User: How can a nanobody grip a site where exposed aromatic side chains on a loop lie close to acidic ones? The target is a DUF2199 domain-containing protein from Mucilaginibacter.

Target sequence: MGAFNILKTEIPCINCNKLFPVEIQFKFGFKRQLKYQLYEKIIRTDGEDKGKGDIGAPNLPAVNVYGIAENAVCPYCSFFNPEEFDIRVEYDVLKKVNVMKDYQRYLSGNEGNYYEI

Starting nanobody: QVQLVETGGGLVQAGGSLRLSCAASGNTSGIDGMGWFRQAPGKQRELVAAIRRRGRTIYADSVKGRFTISRDNTKGSVYLQMNSLKPEDTAVYYCAAVLLTTSGTLAGYWGRGTQVTVSS

Predicted complex (target, then binder):
Amino acid sequence: MGAFNILKTEIPCINCNKLFPVEIQFKFGFKRQLKYQLYEKIIRTDGEDKGKGDIGAPNLPAVNVYGIAENAVCPYCSFFNPEEFDIRVEYDVLKKVNVMKDYQRYLSGNEGNYYEI
Amino acid sequence: QVQLVETGGGLVQAGGSLRLSCAASGNTSGIDGMGWFRQAPGKQRELVAAIRRRGRTIYADSVKGRFTISRDNTKGSVYLQMNSLKPEDTAVYYCAAVLLTTSGTLAGYWGRGTQVTVSS
Repeated sequence: MGAFNILKTEIPCINCNKLFPVEIQFKFGFKRQLKYQLYEKIIRTDGEDKGKGDIGAPNLPAVNVYGIAENAVCPYCSFFNPEEFDIRVEYDVLKKVNVMKDYQRYLSGNEGNYYEI
Repeated sequence: QVQLVETGGGLVQAGGSLRLSCAASGNTSGIDGMGWFRQAPGKQRELVAAIRRRGRTIYADSVKGRFTISRDNTKGSVYLQMNSLKPEDTAVYYCAAVLLTTSGTLAGYWGRGTQVTVSS
């Protein structure tokens, strides 16, 4: 199923250091191809829709969410940048993005979508 | 510290095939991805293909269906199989690698390049 959300942000190119835009796909919260920027709160189903596909319990204090960019190629120098990210979410707020450090943490549960810190 | 050495370049007639190899040496355990760029005289260096640690690939539109990138994880090597070569594929081909260190630092590395010449 292609249901995921998108985080729109910028990362610095490892080769030329210029910031360039990326779209990072992730599965956390209500996953209906919603588009986010940093510092926005994850939308959750409640009331009538009752969370029937929401990923992760609401308002967890801190999690890393698995993120993947479809195309992390710098538009200025064409270098292929890292495509996997740790998306830090705290109390459902998208706080920051870092290049993924520990892929193994995602393998232990939650279908690889996130892990609690 | 990684060194990249390309091999397999040469002269080939249009419609022919070549296979490029790139061997990585040094501290290769942190390689996150490897790929190929090319640069023709008077043109900008452009991405040809790349392959990630977990196998995802990228190809330039101009080479899709003709070129195949593959990786030998045990050797830290990457290969570019080039089929149906055209004169516009003539260029110096460069291997590139991305390393992610245990501290989370990213670094990019380039090889010295190998010439591919496709005659008409």

Reply: It has to cover greasy surface while satisfying nearby charges and backbone groups. In the starting model, binder F37, A50, A96, V98 and W110 gather around the target's F79 and F80, while binder R52, R54 and R56 form salt bridges with target E83 and E84. Numbering runs sequentially along each chain, with no antibody scheme. Every structure here, and every gain, loss or tie, is computed rather than measured.

User: What do the binder mutations D32L and V98A do together?

Reply: D32 in CDR1 only grazes target P82, and V98 in CDR3 rests against target I14, F79, F80 and P82. The pair is predicted to improve binding and becomes the current lead. L32 now lies on P82, and A98 keeps only F80. Leucine plausibly suits a proline ring better than a carboxylate does, but neither mutation can be credited alone.

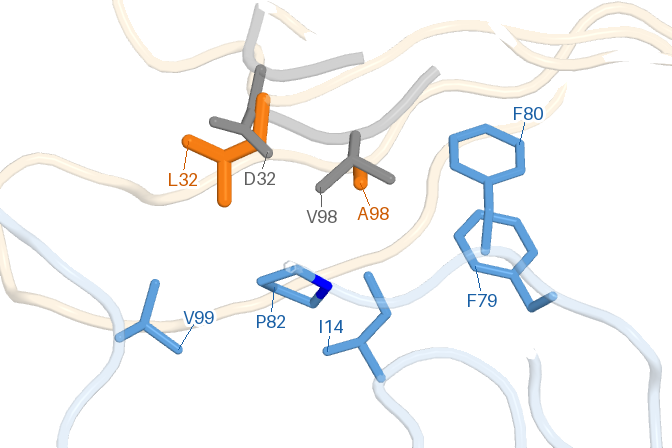
V98A and D32L near target I14, F79, F80 and P82, with old side chains gray, new ones orange and target residues blue. Throughout, dashed lines are the polar contacts of just the one model drawn; the text goes by what most predictions agree on, which may be fewer bonds.

User: And A97H?

Reply: A97 in CDR3 brushes target F79 and F80. The mutant ranks about level, so the lead stands. Histidine makes equally faint contact, suggesting that this position contributes little.

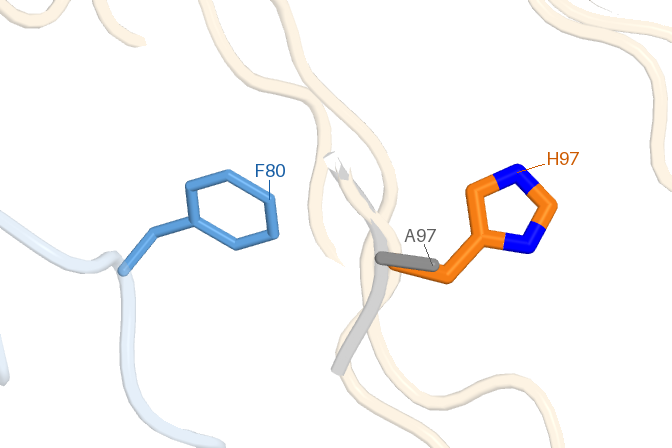
A97H beside target F80.

User: What about its neighbor, A96I?

Reply: A96 sits directly against target F79 and F80. The predicted effect is strongly negative. Isoleucine still touches both rings, but binder F37 loses F80, so the branched side chain probably crowds a snug cluster.

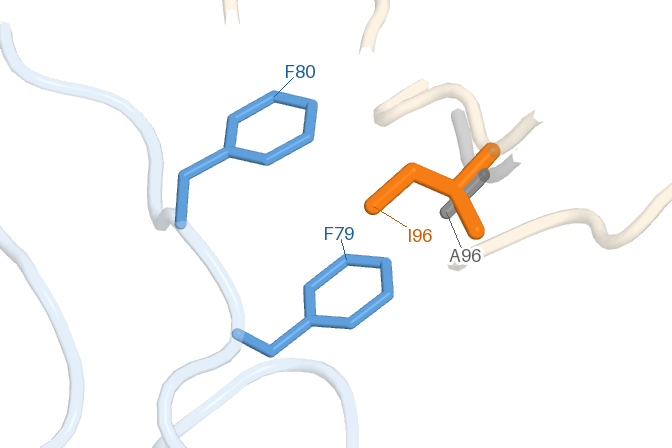
A96I with target F79 and F80.

User: How does R52Y fare?

Reply: In the current lead, R52 of CDR2 has a salt bridge with target E83 and a hydrogen bond to the target's N81 backbone. The mutation is predicted to strengthen binding and joins the lead. Tyrosine keeps the hydrogen bond and lies against F80, N81 and E83. A large uncharged side chain may cover this stretch better, and binder R56 still supplies a charge for E83.

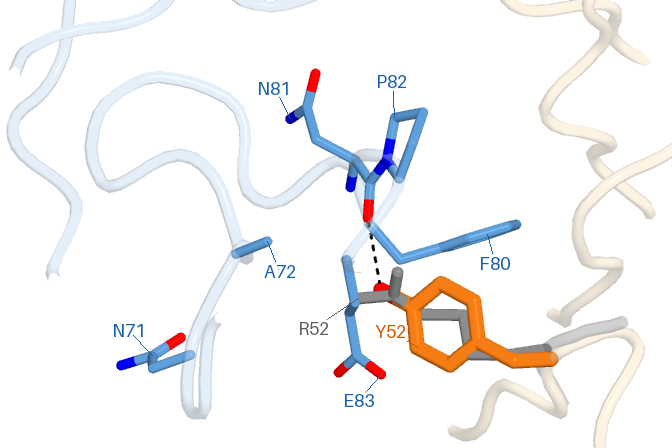
R52Y among target F80, N81, P82 and E83.

User: What happens with L106A?

Reply: L106 in CDR3 leans on target I14 and V99. This mutant ranks better and becomes the current lead. Alanine touches P82 instead, while binder L100 gains target V99 and binder L47 gains F80. Less bulk may let the loop settle differently.

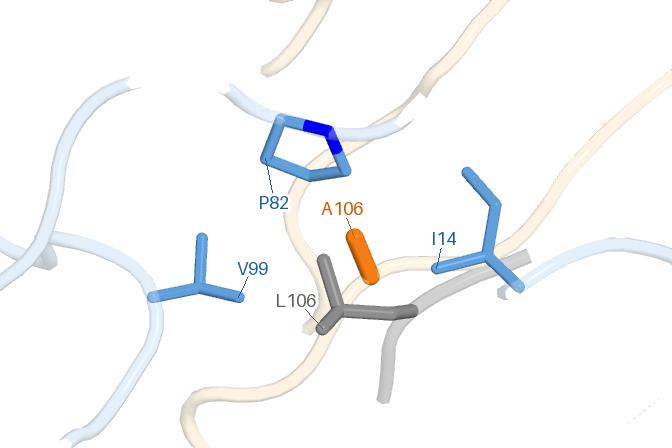
L106A with target I14, P82 and V99.

User: Suppose G33S is combined with A107K?

Reply: G33 in CDR1 skims target F80, and A107 in CDR3 skims target I14. Predicted binding is essentially unchanged, and neither is kept. S33 meets F80 while binder A98 loses it, perhaps an even trade, and K107 stays peripheral.

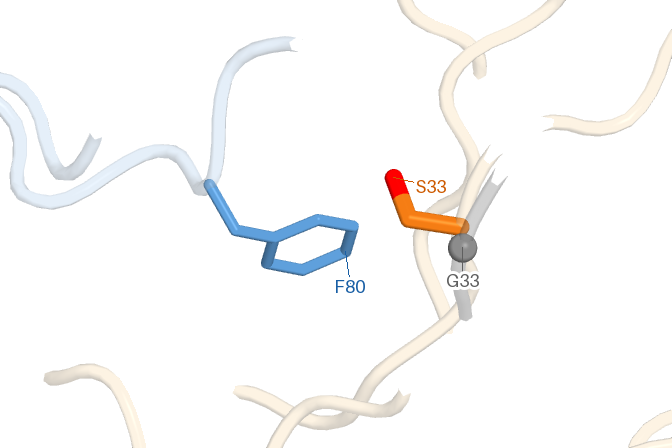
G33S next to target F80.

User: And G33F with L100W?

Reply: G33 lies just at the edge of target F80, and L100 in CDR3 contacts target V99 and K101. The combination is computed to be highly unfavorable. The model finds no dependable arrangement of the complex, so contacts cannot explain it. Crowding is possible, since both mutations add bulk.

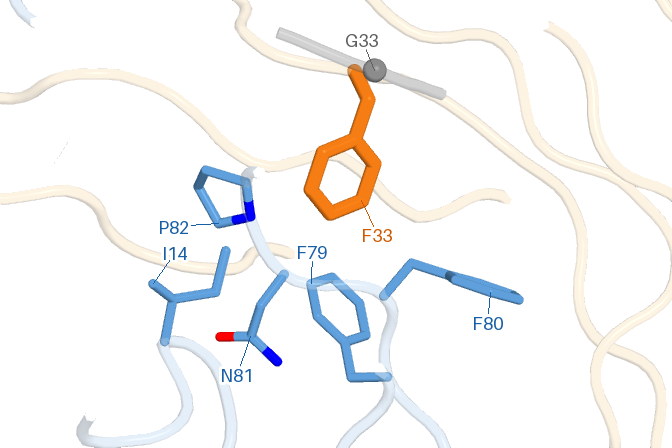
G33F near target F79, F80, N81 and P82.

User: What does A98G do?

Reply: The methyl group of A98 touches target F80. Removing it is predicted to impair binding severely, and the nanobody's placement becomes uncertain. Glycine may leave a gap or make CDR3 too flexible.

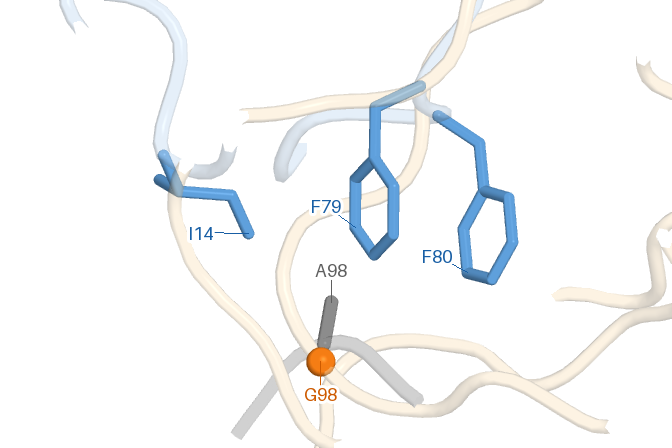
A98G, laid onto the earlier design's pose, with target I14, F79 and F80.

User: How about L32V plus G35I?

Reply: L32 covers target P82, and G35 has marginal contact with target F80. The mutant ranks far worse, with no trustworthy binding geometry. Valine may fall short of P82, or isoleucine may crowd F80; the two effects cannot be separated.

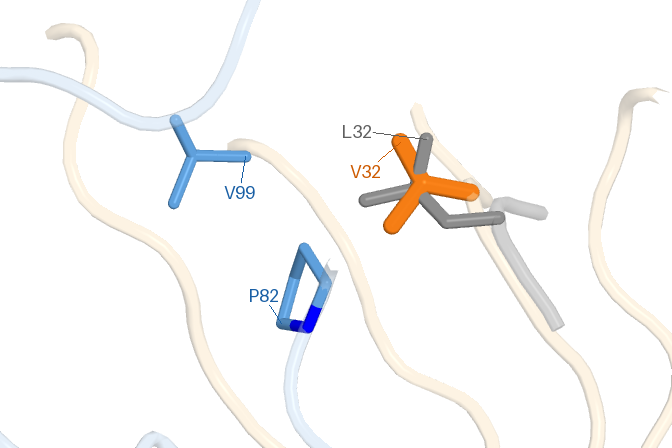
L32V with target P82 and V99.

User: What comes of Y52M and R54I?

Reply: Y52 touches target E83 and hydrogen-bonds to the N81 backbone; R54 pairs with target E84 and rests on Y103. The predicted effect is neutral, leaving the lead as it is. M52 contacts F80 and E83 without the hydrogen bond, and I54 touches E84. Binder R53 takes over the salt bridge and the Y103 contact, which may compensate.

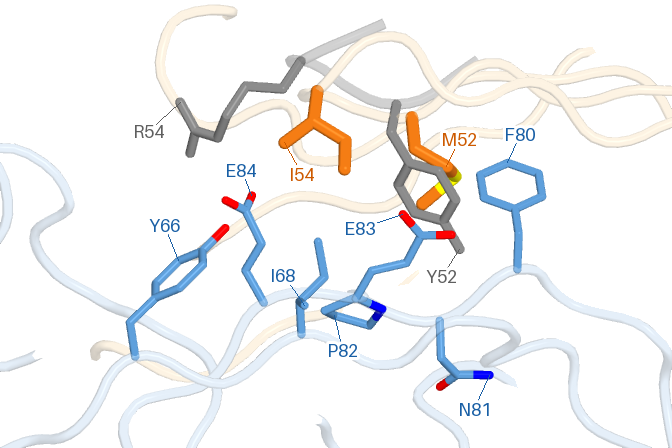
Y52M and R54I with target F80, N81, E83 and E84.

User: And G33R together with L100A?

Reply: G33 is hardly in contact with target F80, while L100 lies across target V99 and K101. These mutations are predicted to weaken binding greatly. R33 reaches F80 and the N81 backbone, but the nanobody shifts, Y52 loses its own bond to N81, and A100 holds no stable contact. Either intrusion at 33 or lost packing at 100 could be responsible.

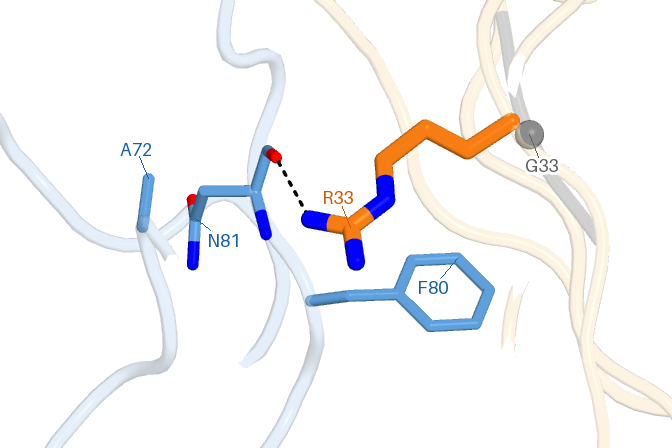
G33R with target A72, F80 and N81.

User: What about L100W alone?

Reply: It replaces that same leucine on target V99 and K101. The mutant ranks about even and is not adopted. Tryptophan keeps both contacts and hydrogen-bonds to the V99 backbone, though binder L47 and A98 lose F80. Its tolerance here points to G33F as the likelier problem in the earlier pair.

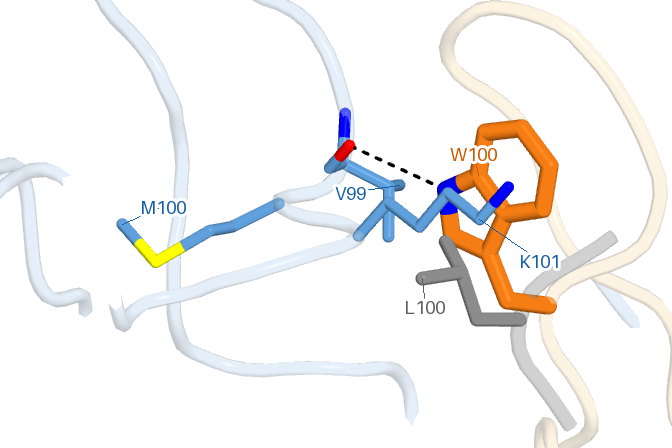
L100W against target V99, M100 and K101.

User: What does Y52W do?

Reply: Y52 contacts target E83 and bonds to the N81 backbone. No real change in binding is predicted, so tyrosine stays. Tryptophan preserves both interactions and touches F80, apparently doing much the same job.

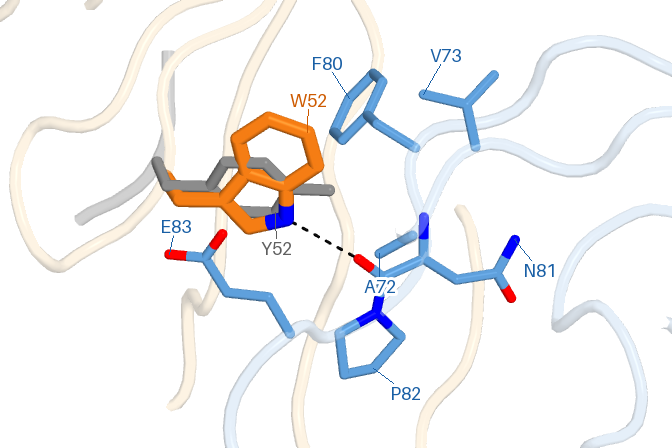
Y52W with target F80, N81, P82 and E83.

User: And G104Q?

Reply: G104 in CDR3 lightly brushes target V99 and K101. The mutation is computed to be neutral and is left out. Glutamine hydrogen-bonds to target D86 and the V99 backbone and touches N98 and K101, while binder L47 loses F80. Exposed hydrogen bonds may gain little because they replace bonds to water.

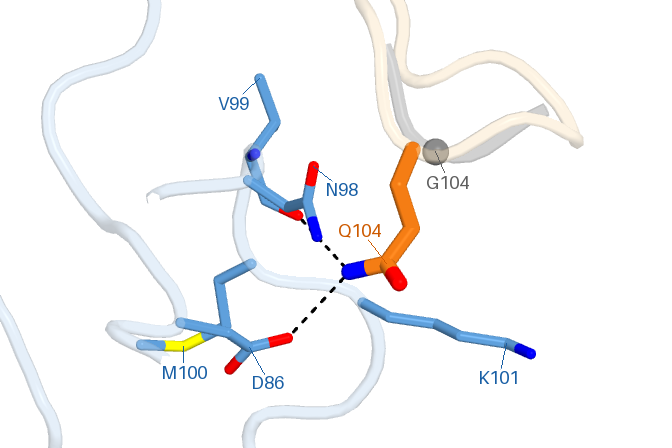
G104Q with target D86, N98, V99 and K101.

User: How does R54F compare?

Reply: R54 has its salt bridge to target E84 and its contact with Y103. The mutant ranks alongside the lead without displacing it. Phenylalanine touches both residues, and binder R53 again pairs with E84, so the charge seems able to come from either position.

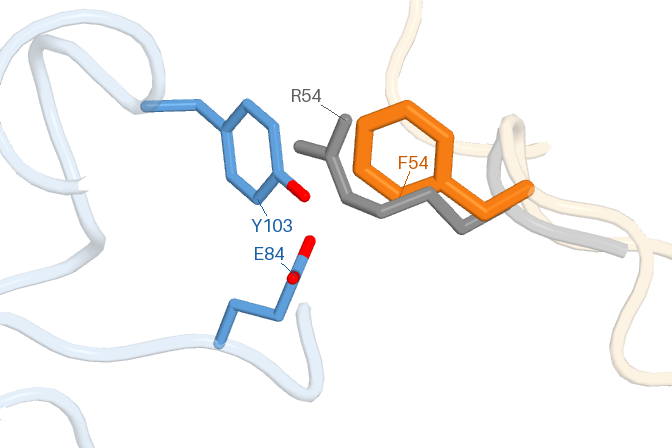
R54F with target E84 and Y103.

User: What about S103D?

Reply: Binder S103 in CDR3 has no lasting contact with the target. The predicted effect is negligible, and serine stays. Aspartate makes no lasting contact either, consistent with a position facing solvent.

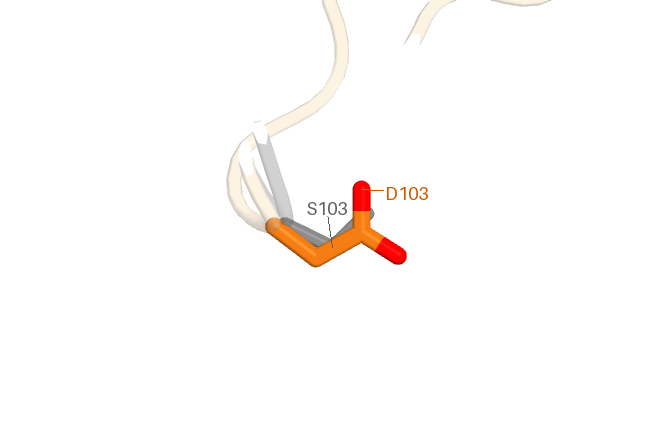
S103D, with no target residue close enough to be drawn.

User: Which design is best overall?

Reply: The one carrying D32L, R52Y, V98A and L106A. It ranks far better than the start, with a confidently modelled interface.

Final nanobody: QVQLVETGGGLVQAGGSLRLSCAASGNTSGILGMGWFRQAPGKQRELVAAIYRRGRTIYADSVKGRFTISRDNTKGSVYLQMNSLKPEDTAVYYCAAALLTTSGTAAGYWGRGTQVTVSS

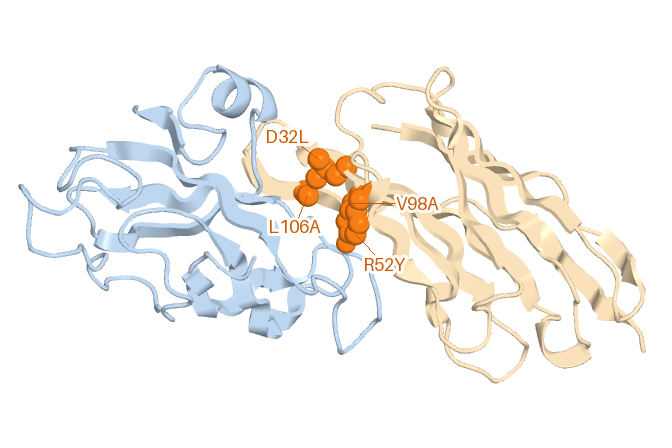
The whole final complex, with the target pale blue, the binder pale orange and side chains that differ from the start as orange spheres.

User: So what does this target want from a binder?

Reply: The predictions favor a close nonpolar fit around target F79 and F80, built from binder F37, L47, A50 and W110, with alanines at 96 and 98. Leucine at 32 and alanine at 106 cover target P82, and a sizeable hydrophobic residue at 100 lies on V99 and K101. Position 52 suits a large uncharged side chain, such as tyrosine or tryptophan, which both bond to the N81 backbone. CDR2 arginines meet E83 and E84, although R54 itself is replaceable.

The predictions argue against isoleucine at 96 and glycine at 98. Bulk at 33 or 35 is also suspect, though that evidence comes only from paired mutations. Extra polar groups at the rim bring no predicted gain.